# An antibody Fv against a Bacillaceae FeS cluster biogenesis domain-containing protein

The surface covered by the binder was a short helical patch, together with neighbouring strands and loops, on an FeS cluster biogenesis domain-containing protein from Bacillaceae. The binder was an antibody Fv of 223 residues. Each mutant carried a single change and was compared with the working design, meaning the best-ranked sequence up to that point. All structures and effects described here were predicted by a structural model and, though plausible, were not verified by experiment.

Target sequence: MIHITKEAQQKLSSIELQDGVLPRVDTNVTGGCGLTINYLFIFDQARKNDTIYHSYGVSIRVDPFTKRYLEGNPPTIDYSDSNGFQVINNVEFDSC

Starting design: VH: QVQLQESGPGLVKPSETLSLTCTVSGFSPSDSLDHWVRQAPGKGLEWLGVISPQGKTAYNTPFTSRLTISVDTSKNQFSLKLSSVTAADTAVYYCARDDDFGIDHWGQGTLVTVSS VL: EIVLTQSPDFQSVTPKEKVTITCRASQSVRDYLHWYQQKPDQSPKLLIKHADELQSGIPSRFSGSGSGTDFTLTINSLEAEDAATYYCQQSLKFPLTFGQGTKLEIK

Predicted complex (target, then binder):
């Protein structure tokens, strides 16, 4: 399950996406600070073999790798005006 | 069928970067993932991280700031870099491959000693 | 982090007897619990996947059971070659974790 804060729900309901674009929880990270699992929240087109999760009226894509571990490692999507969309979850974050 | 072999220096100085490569031969299911696991002398197994063929990763919590796992599909290799090592990083390092969450193929392991 | 606690840490066992090793998880891992055997100076070897799936080439005297938090590895009629250290490992939740190990020796 993907958790979405009220702040993120409100922001997602207010934005208009181009045709074929949906939010995505992704794990494709290269370089920088490492995490136990490194989730990203992005907006893009469909990829081969995506799964779509529906929560709070929001449709969110995940690819097969992300899906494999999603149930045991559920992310939380948050939003603030200063930082935009961010992923908070059960992964330990380092400051670098 | 599937074979994994670790390679890299057996001796690394404190504060430097430990760098290992795993060469994989043979065929496995397309959704198999590759792991690094280590074992300090006389101690248990410690999972370090995992990588997919497409380069997606997850790391163990104590290593999130120091560990990088990467893959080179053109060479059938994946690698480990662990920065800022200390004597506590002395261990046998295994590369391994899973099938449906079970790690069924292991390299022979390579001892890396961190010493001045 | 899910902690796996094995019992016993060490056991000295007579050949042909039944051996039971337990693994307790600090929270449910469902059936994402695997067992490995490691002999001295060797790599670990997968014995059982998903709590009870015996792997190809592993003798039928090995079996696994359990789900959720309590798991058991059983060796019926222990043989001398079974002297090793045994580990449980969970794969449900990152970070993936191993139990502390159970060392079996032959009397």
């Amino acid at each position: 399950m993907i958790h979405i804060t009220k702040e993120a729900q409100q922001k997602l309901s207010s934005i208009e996406l181009q045709d074929g674009v949906l939010p995505r929880v992704d794990t494709n990270v290269t370089g920088g600070c490492g995490l136990t699992i490194n989730y990203l929240f992005i907006f893009d087109q469909a990829r081969k073999n995506d799964t779509i999760y529906h929560s709070y009226g929001v449709s969110i894509r995940v690819d097969p790798f992300t899906k494999r571990y999603l149930e045991g490692n559920p992310p939380t999507i948050d939003y603030s005006d200063s930082n935009g969309f961010q992923v908070i979850n059960n992964v330990e974050f380092d400051s670098c | 069928q599937v074979q994994l072999q670790e390679s890299g220096p057996g001796l690394v100085k404190p504060s430097e970067t430990l760098s290992l490569t795993c060469t994989v031969s043979g065929f496995s299911p397309s959704d198999s993932l590759d792991h690094w696991v280590r074992q300090a002398p006389g101690k248990g197994l410690e999972w370090l991280g995992v990588i997919s063929p497409q380069g997606k990763t997850a790391y163990n919590t104590p290593f999130t700031s120091r560990l990088t796992i990467s893959v080179d599909t053109s060479k059938n290799q994946f690698s480990l870099k662990l920065s800022s090592v200390t004597a506590a990083d002395t261990a046998v390092y295994y590369c391994a491959r899973d099938d449906d969450f079970g790690i069924d193929h292991w390299g022979q392991g390579t001892l890396v000693t961190v010493s001045s | 982090e899910i902690v796996l606690t094995q019992s016993p840490d060490f056991q000295s066992v007579t050949p042909k007897e039944k051996v039971t090793i337990t693994c307790r998880a600090s929270q449910s891992v469902r059936d994402y619990l695997h067992w490995y055997q490691q002999k001295p100076d060797q790599s670990p070897k997968l014995l059982i996947k998903h709590a009870d799936e015996l792997q190809s080439g592993i003798p039928s005297r090995f079996s696994g059971s359990g789900s959720g938090t309590d798991f058991t590895l059983t060796i019926n009629s222990l043989e001398a070659e079974d002297a090793a250290t045994y580990y449980c490992q969970q794969s449900l939740k990152f970070p993936l974790t191993f139990g502390q190990g159970t060392k079996l020796e032959i009397k």

Residues were numbered sequentially along each chain, without an antibody numbering scheme.

## CDR loops around the helical patch

Light-chain F94->V, in CDR-L3, made predicted binding far weaker. The phenylalanine had rested against target T36, I37 and Y69, with a backbone hydrogen bond to target N73. The valine mutant could not be placed reliably on the target. A short, branched side chain probably lacked the reach to cover the surface that the aromatic ring had spanned.

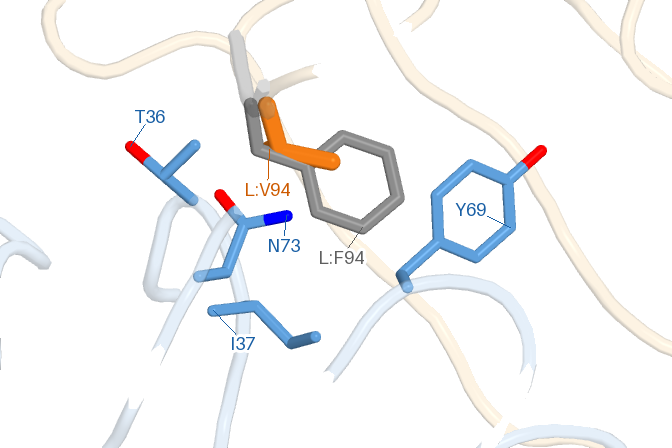
Light-chain F94->V is overlaid on the earlier pose, with the old side chain in gray, the new one in orange, and target T36, I37, Y69 and N73 in blue. These views use one predicted model apiece and draw its polar contacts as dashes; some don't hold up in repeat predictions, and the text doesn't count them.

The predicted effect of heavy-chain D31->N, in CDR-H1, was negative. The aspartate had only grazed target R68, and the mutant had no dependable binding mode. Asparagine is nearly the same size but neutral, so a lost attraction to the arginine may have been responsible, although so slight a contact gave little evidence.

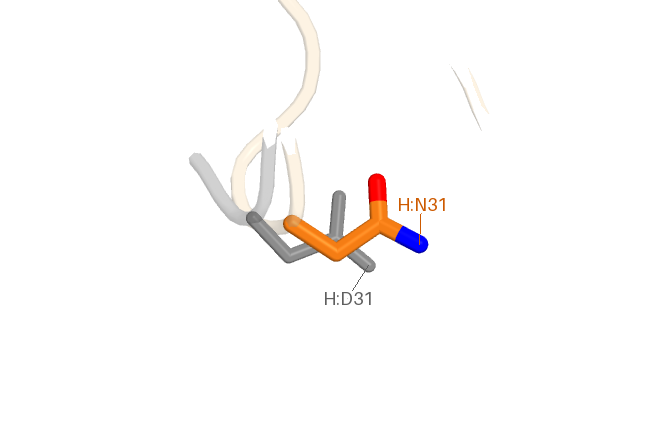
Heavy-chain D31->N is overlaid on the earlier pose, with no target residue near enough to be drawn.

The light-chain K93->Y mutant underperformed in silico. This CDR-L3 lysine had lain against target G72, whereas with tyrosine the arrangement of the complex was uncertain. Contact with glycine means a close approach to the backbone, which a flexible lysine may have managed more easily than a rigid ring.

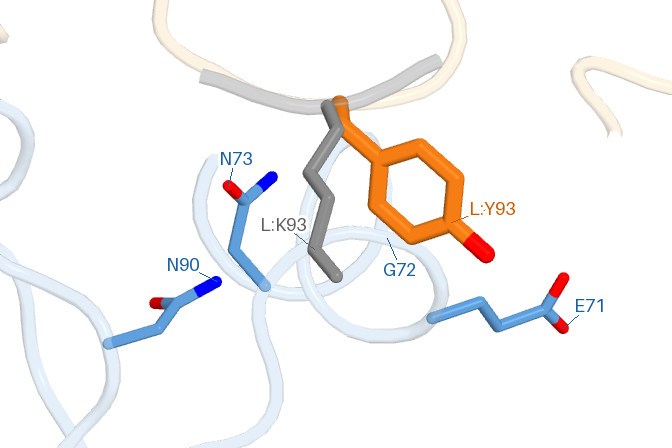
Light-chain K93->Y is superimposed on the earlier pose beside target E71, G72, N73 and N90.

With heavy-chain F101->W, in CDR-H3, predicted binding was much weaker. The phenylalanine had been seated against target R68 and Y69, and no well-defined complex emerged with tryptophan. Aromatic character alone was evidently insufficient, and the larger indole may not have fitted the space. The starting sequence remained the working design.

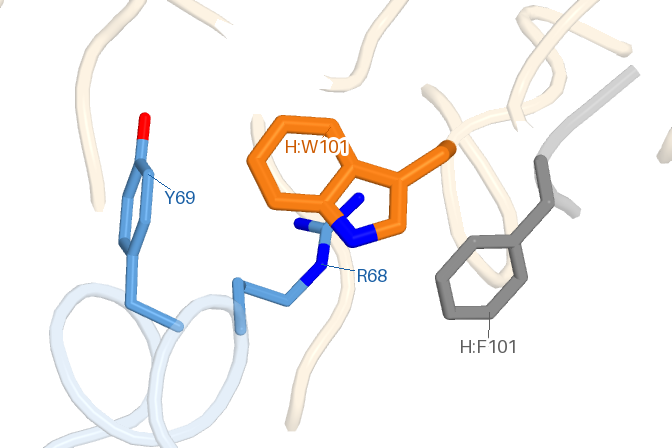
Heavy-chain F101->W is shown with target R68 and Y69.

## The target's K48 loop and the adjoining surface

Heavy-chain P53->E, in CDR-H2, had a large positive predicted effect and was carried forward. Proline had made no persistent contact, whereas glutamate formed a salt bridge with target K48, in a loop that also carried the basic R47. The binder shifted as well. Heavy-chain D31 gained a backbone hydrogen bond to target R68, heavy-chain L33 met target P64, and heavy-chain K56 hydrogen-bonded to target T27, while light-chain F94 drew away from target I37. The benefit probably reflected both the new charge pair and this reseating.

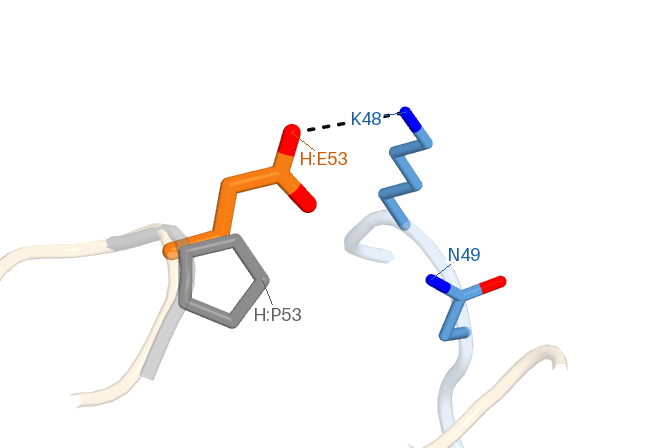
Heavy-chain P53->E is shown with target K48 and N49, with the old binder laid onto the new pose.

Against this new working design, heavy-chain F101->L underperformed badly in silico. The phenylalanine had by now lain across target K67 and R68, but leucine kept only R68, and the binder moved. Light-chain R30 and Y32 gained contacts with target G72. On the heavy-chain side, S30 lost its backbone hydrogen bond to target N49, L33 left target P64, and T64 left target C33. Together with the tryptophan mutant, this suggested that the site suited a flat ring of phenylalanine's size.

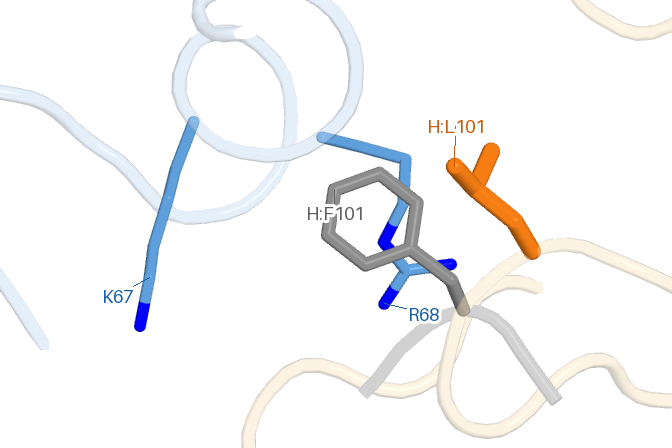
Heavy-chain F101->L appears beside target K67 and R68.

Light-chain R30->D, in CDR-L1, greatly weakened predicted binding. The arginine had formed a salt bridge with target E71, and the aspartate found no lasting partner. The charge reversal removed that pairing and may also have introduced repulsion from the glutamate.

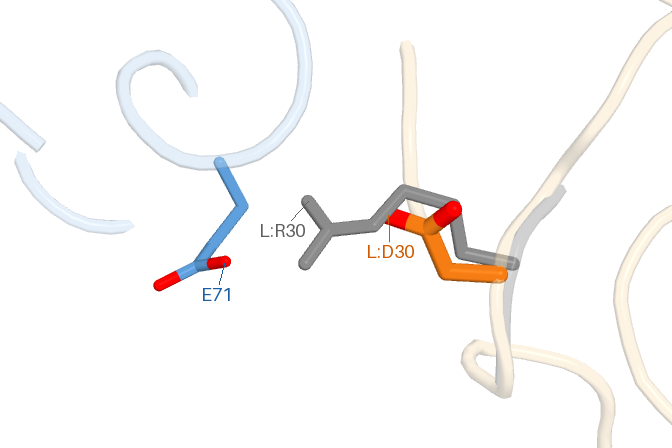
Light-chain R30->D is shown with target E71.

For heavy-chain A58->P, in CDR-H2, the predicted effect was strongly negative. Alanine had tucked its methyl group against target G34 and F65, but the proline mutant had no trustworthy placement. Proline restricts the backbone and lacks an amide hydrogen, so it may have distorted a segment that lay close to the target.

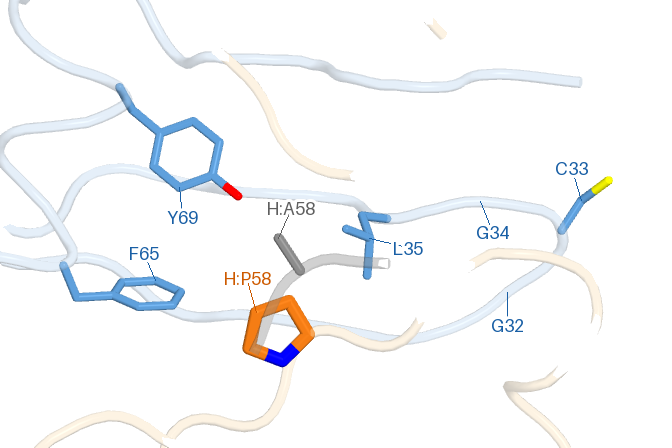
Heavy-chain A58->P is shown among target G32, C33, G34, L35, F65 and Y69.

Predicted binding was far weaker after heavy-chain D31->W. In the reseated complex, the aspartate had touched target P64, formed a salt bridge with K67 and made a backbone hydrogen bond to R68. With tryptophan, the binding mode was unresolved. The lost negative charge offered an explanation shared with the asparagine mutant, and the added bulk may have compounded it.

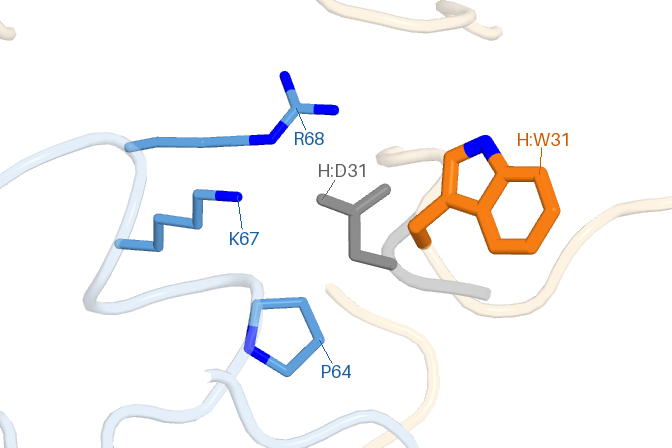
Heavy-chain D31->W appears with target P64, K67 and R68.

## The CDR-H2 and light-chain flanks

The heavy-chain T57->N mutant outperformed the working design in silico and replaced it. In CDR-H2, threonine had brushed target V29, G32, G34 and F65, and asparagine made similarly faint contact with V29, G31 and F65. These contacts did not explain the gain.

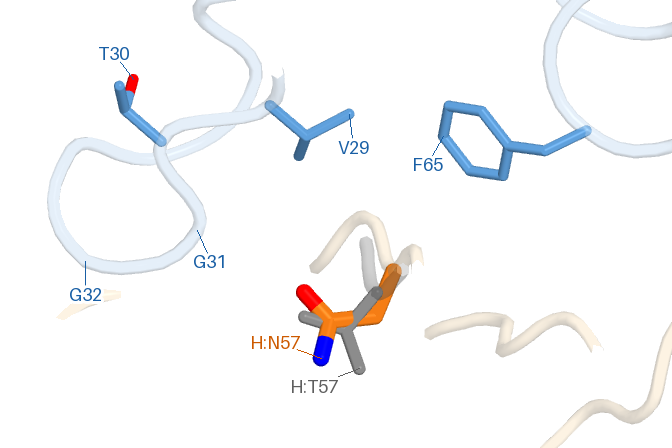
Heavy-chain T57->N is shown near target V29, T30, G31, G32 and F65.

Light-chain D52->S, in CDR-L2, left predicted binding about the same and was not kept. Neither residue engaged the target consistently, which probably explained why removing a charge here mattered so little.

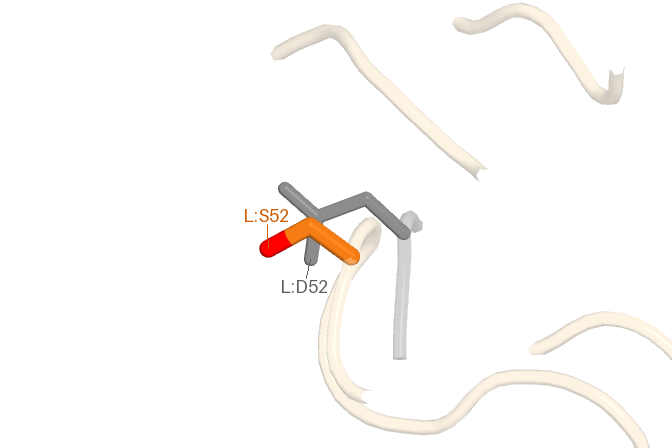
Light-chain D52->S is shown with no target residue close enough to be drawn.

The predicted effect of light-chain R30->K was roughly neutral. Lysine preserved both the salt bridge with target E71 and the hydrogen bond to its backbone. It also leaned against that glutamate, although light-chain Y32 lost its own hydrogen bond there. Set beside the aspartate mutant, this suggested that positive charge mattered more than the choice of basic residue. The working design retained arginine.

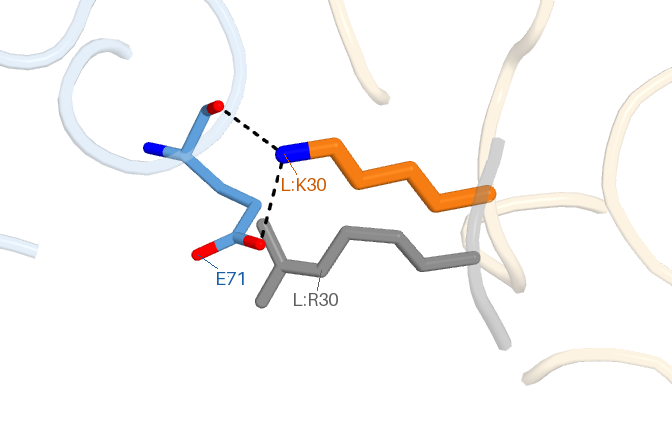
Light-chain R30->K appears beside target E71.

## Around target K67 and R68

Heavy-chain D100->W, in CDR-H3, underperformed by a wide margin in silico. The aspartate had made only glancing contact with target R68, and the mutant could not be positioned with any certainty. That contact alone did not account for so large an effect. Tryptophan may have crowded the loop, or the acid may have helped to offset the nearby positive charge.

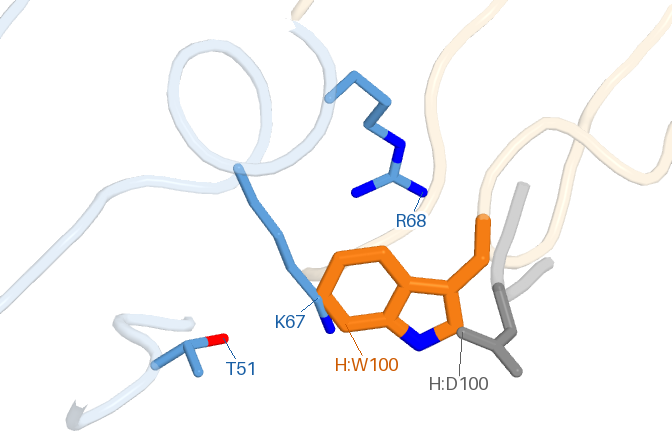
Heavy-chain D100->W is overlaid on the earlier pose with target T51, K67 and R68.

Heavy-chain D31->Y gave much weaker predicted binding. The aspartate's contact with target P64, salt bridge with K67 and backbone hydrogen bond to R68 all disappeared. Tyrosine instead made a backbone hydrogen bond to target N49, while heavy-chain S30 lost its own bond to that residue. All the replacements tried at this position removed the carboxylate, which pointed to a preference for a small acid beside this basic part of the helix.

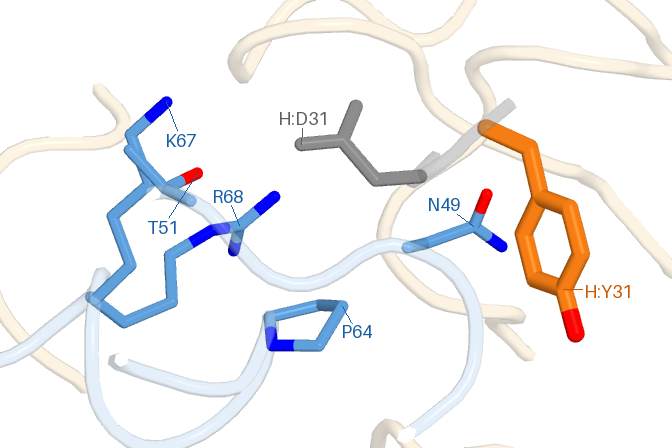
Heavy-chain D31->Y is shown with target N49, T51, P64, K67 and R68.

With light-chain L96->W, in CDR-L3, predicted binding was stronger, and the change was kept. Leucine had made no sustained contact, whereas tryptophan reached target R68 and lay against it. Elsewhere, heavy-chain D100 gained a salt bridge with target K67, and heavy-chain D31 lost its contact with target P64. An indole offers a broad, electron-rich face that suits arginine, and here it probably filled space that leucine had left open.

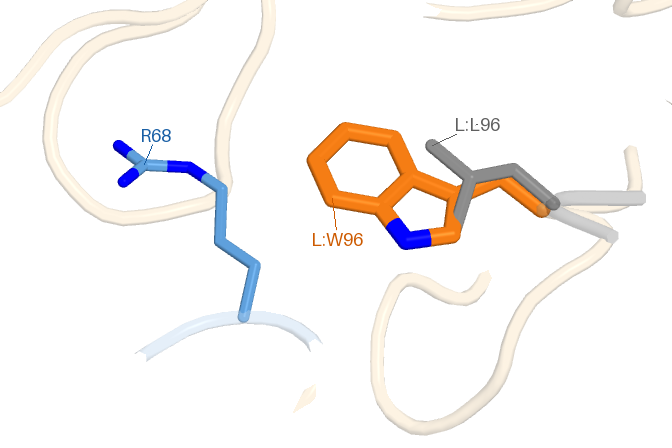
Light-chain L96->W appears with target R68.

## The interface as a whole

The best design combined heavy-chain P53->E, heavy-chain T57->N and light-chain L96->W. It far outperformed the starting design in silico, and its interface was predicted with confidence.

Final design: VH: QVQLQESGPGLVKPSETLSLTCTVSGFSPSDSLDHWVRQAPGKGLEWLGVISEQGKNAYNTPFTSRLTISVDTSKNQFSLKLSSVTAADTAVYYCARDDDFGIDHWGQGTLVTVSS VL: EIVLTQSPDFQSVTPKEKVTITCRASQSVRDYLHWYQQKPDQSPKLLIKHADELQSGIPSRFSGSGSGTDFTLTINSLEAEDAATYYCQQSLKFPWTFGQGTKLEIK

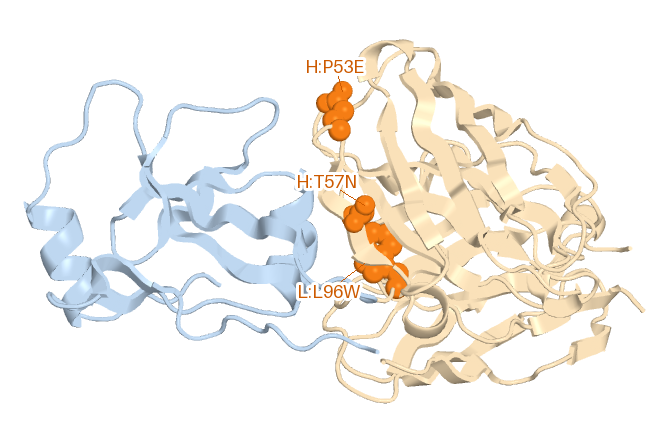
The whole final complex is shown with the target in pale blue, the binder in pale orange, and the side chains that differ from the start as orange spheres.

The predictions favored a binder that matched the target's charges patch by patch. Acids at heavy-chain D31, D98 and D100 met target K67 and R68, and heavy-chain E53 paired with target K48. Target E71 called for a positive residue at light-chain position 30, either arginine or lysine. Heavy-chain K56 likewise bridged to target D26 and D63, although neither it nor heavy-chain D98 was varied.

Along the helical patch, the predictions favored aromatic rings sized to each site: phenylalanine at light-chain position 94 against target F65, R68 and Y69, phenylalanine at heavy-chain position 101 against target K67, R68 and E71, and tryptophan at light-chain position 96 against target R68. In heavy-chain CDR-H2, they preferred alanine at position 58 and, for unclear reasons, asparagine at position 57. The changes to avoid were removing or reversing a paired charge, shrinking either phenylalanine, placing proline at heavy-chain position 58, and introducing bulkier aromatics at heavy-chain positions 31, 100 and 101 or light-chain position 93.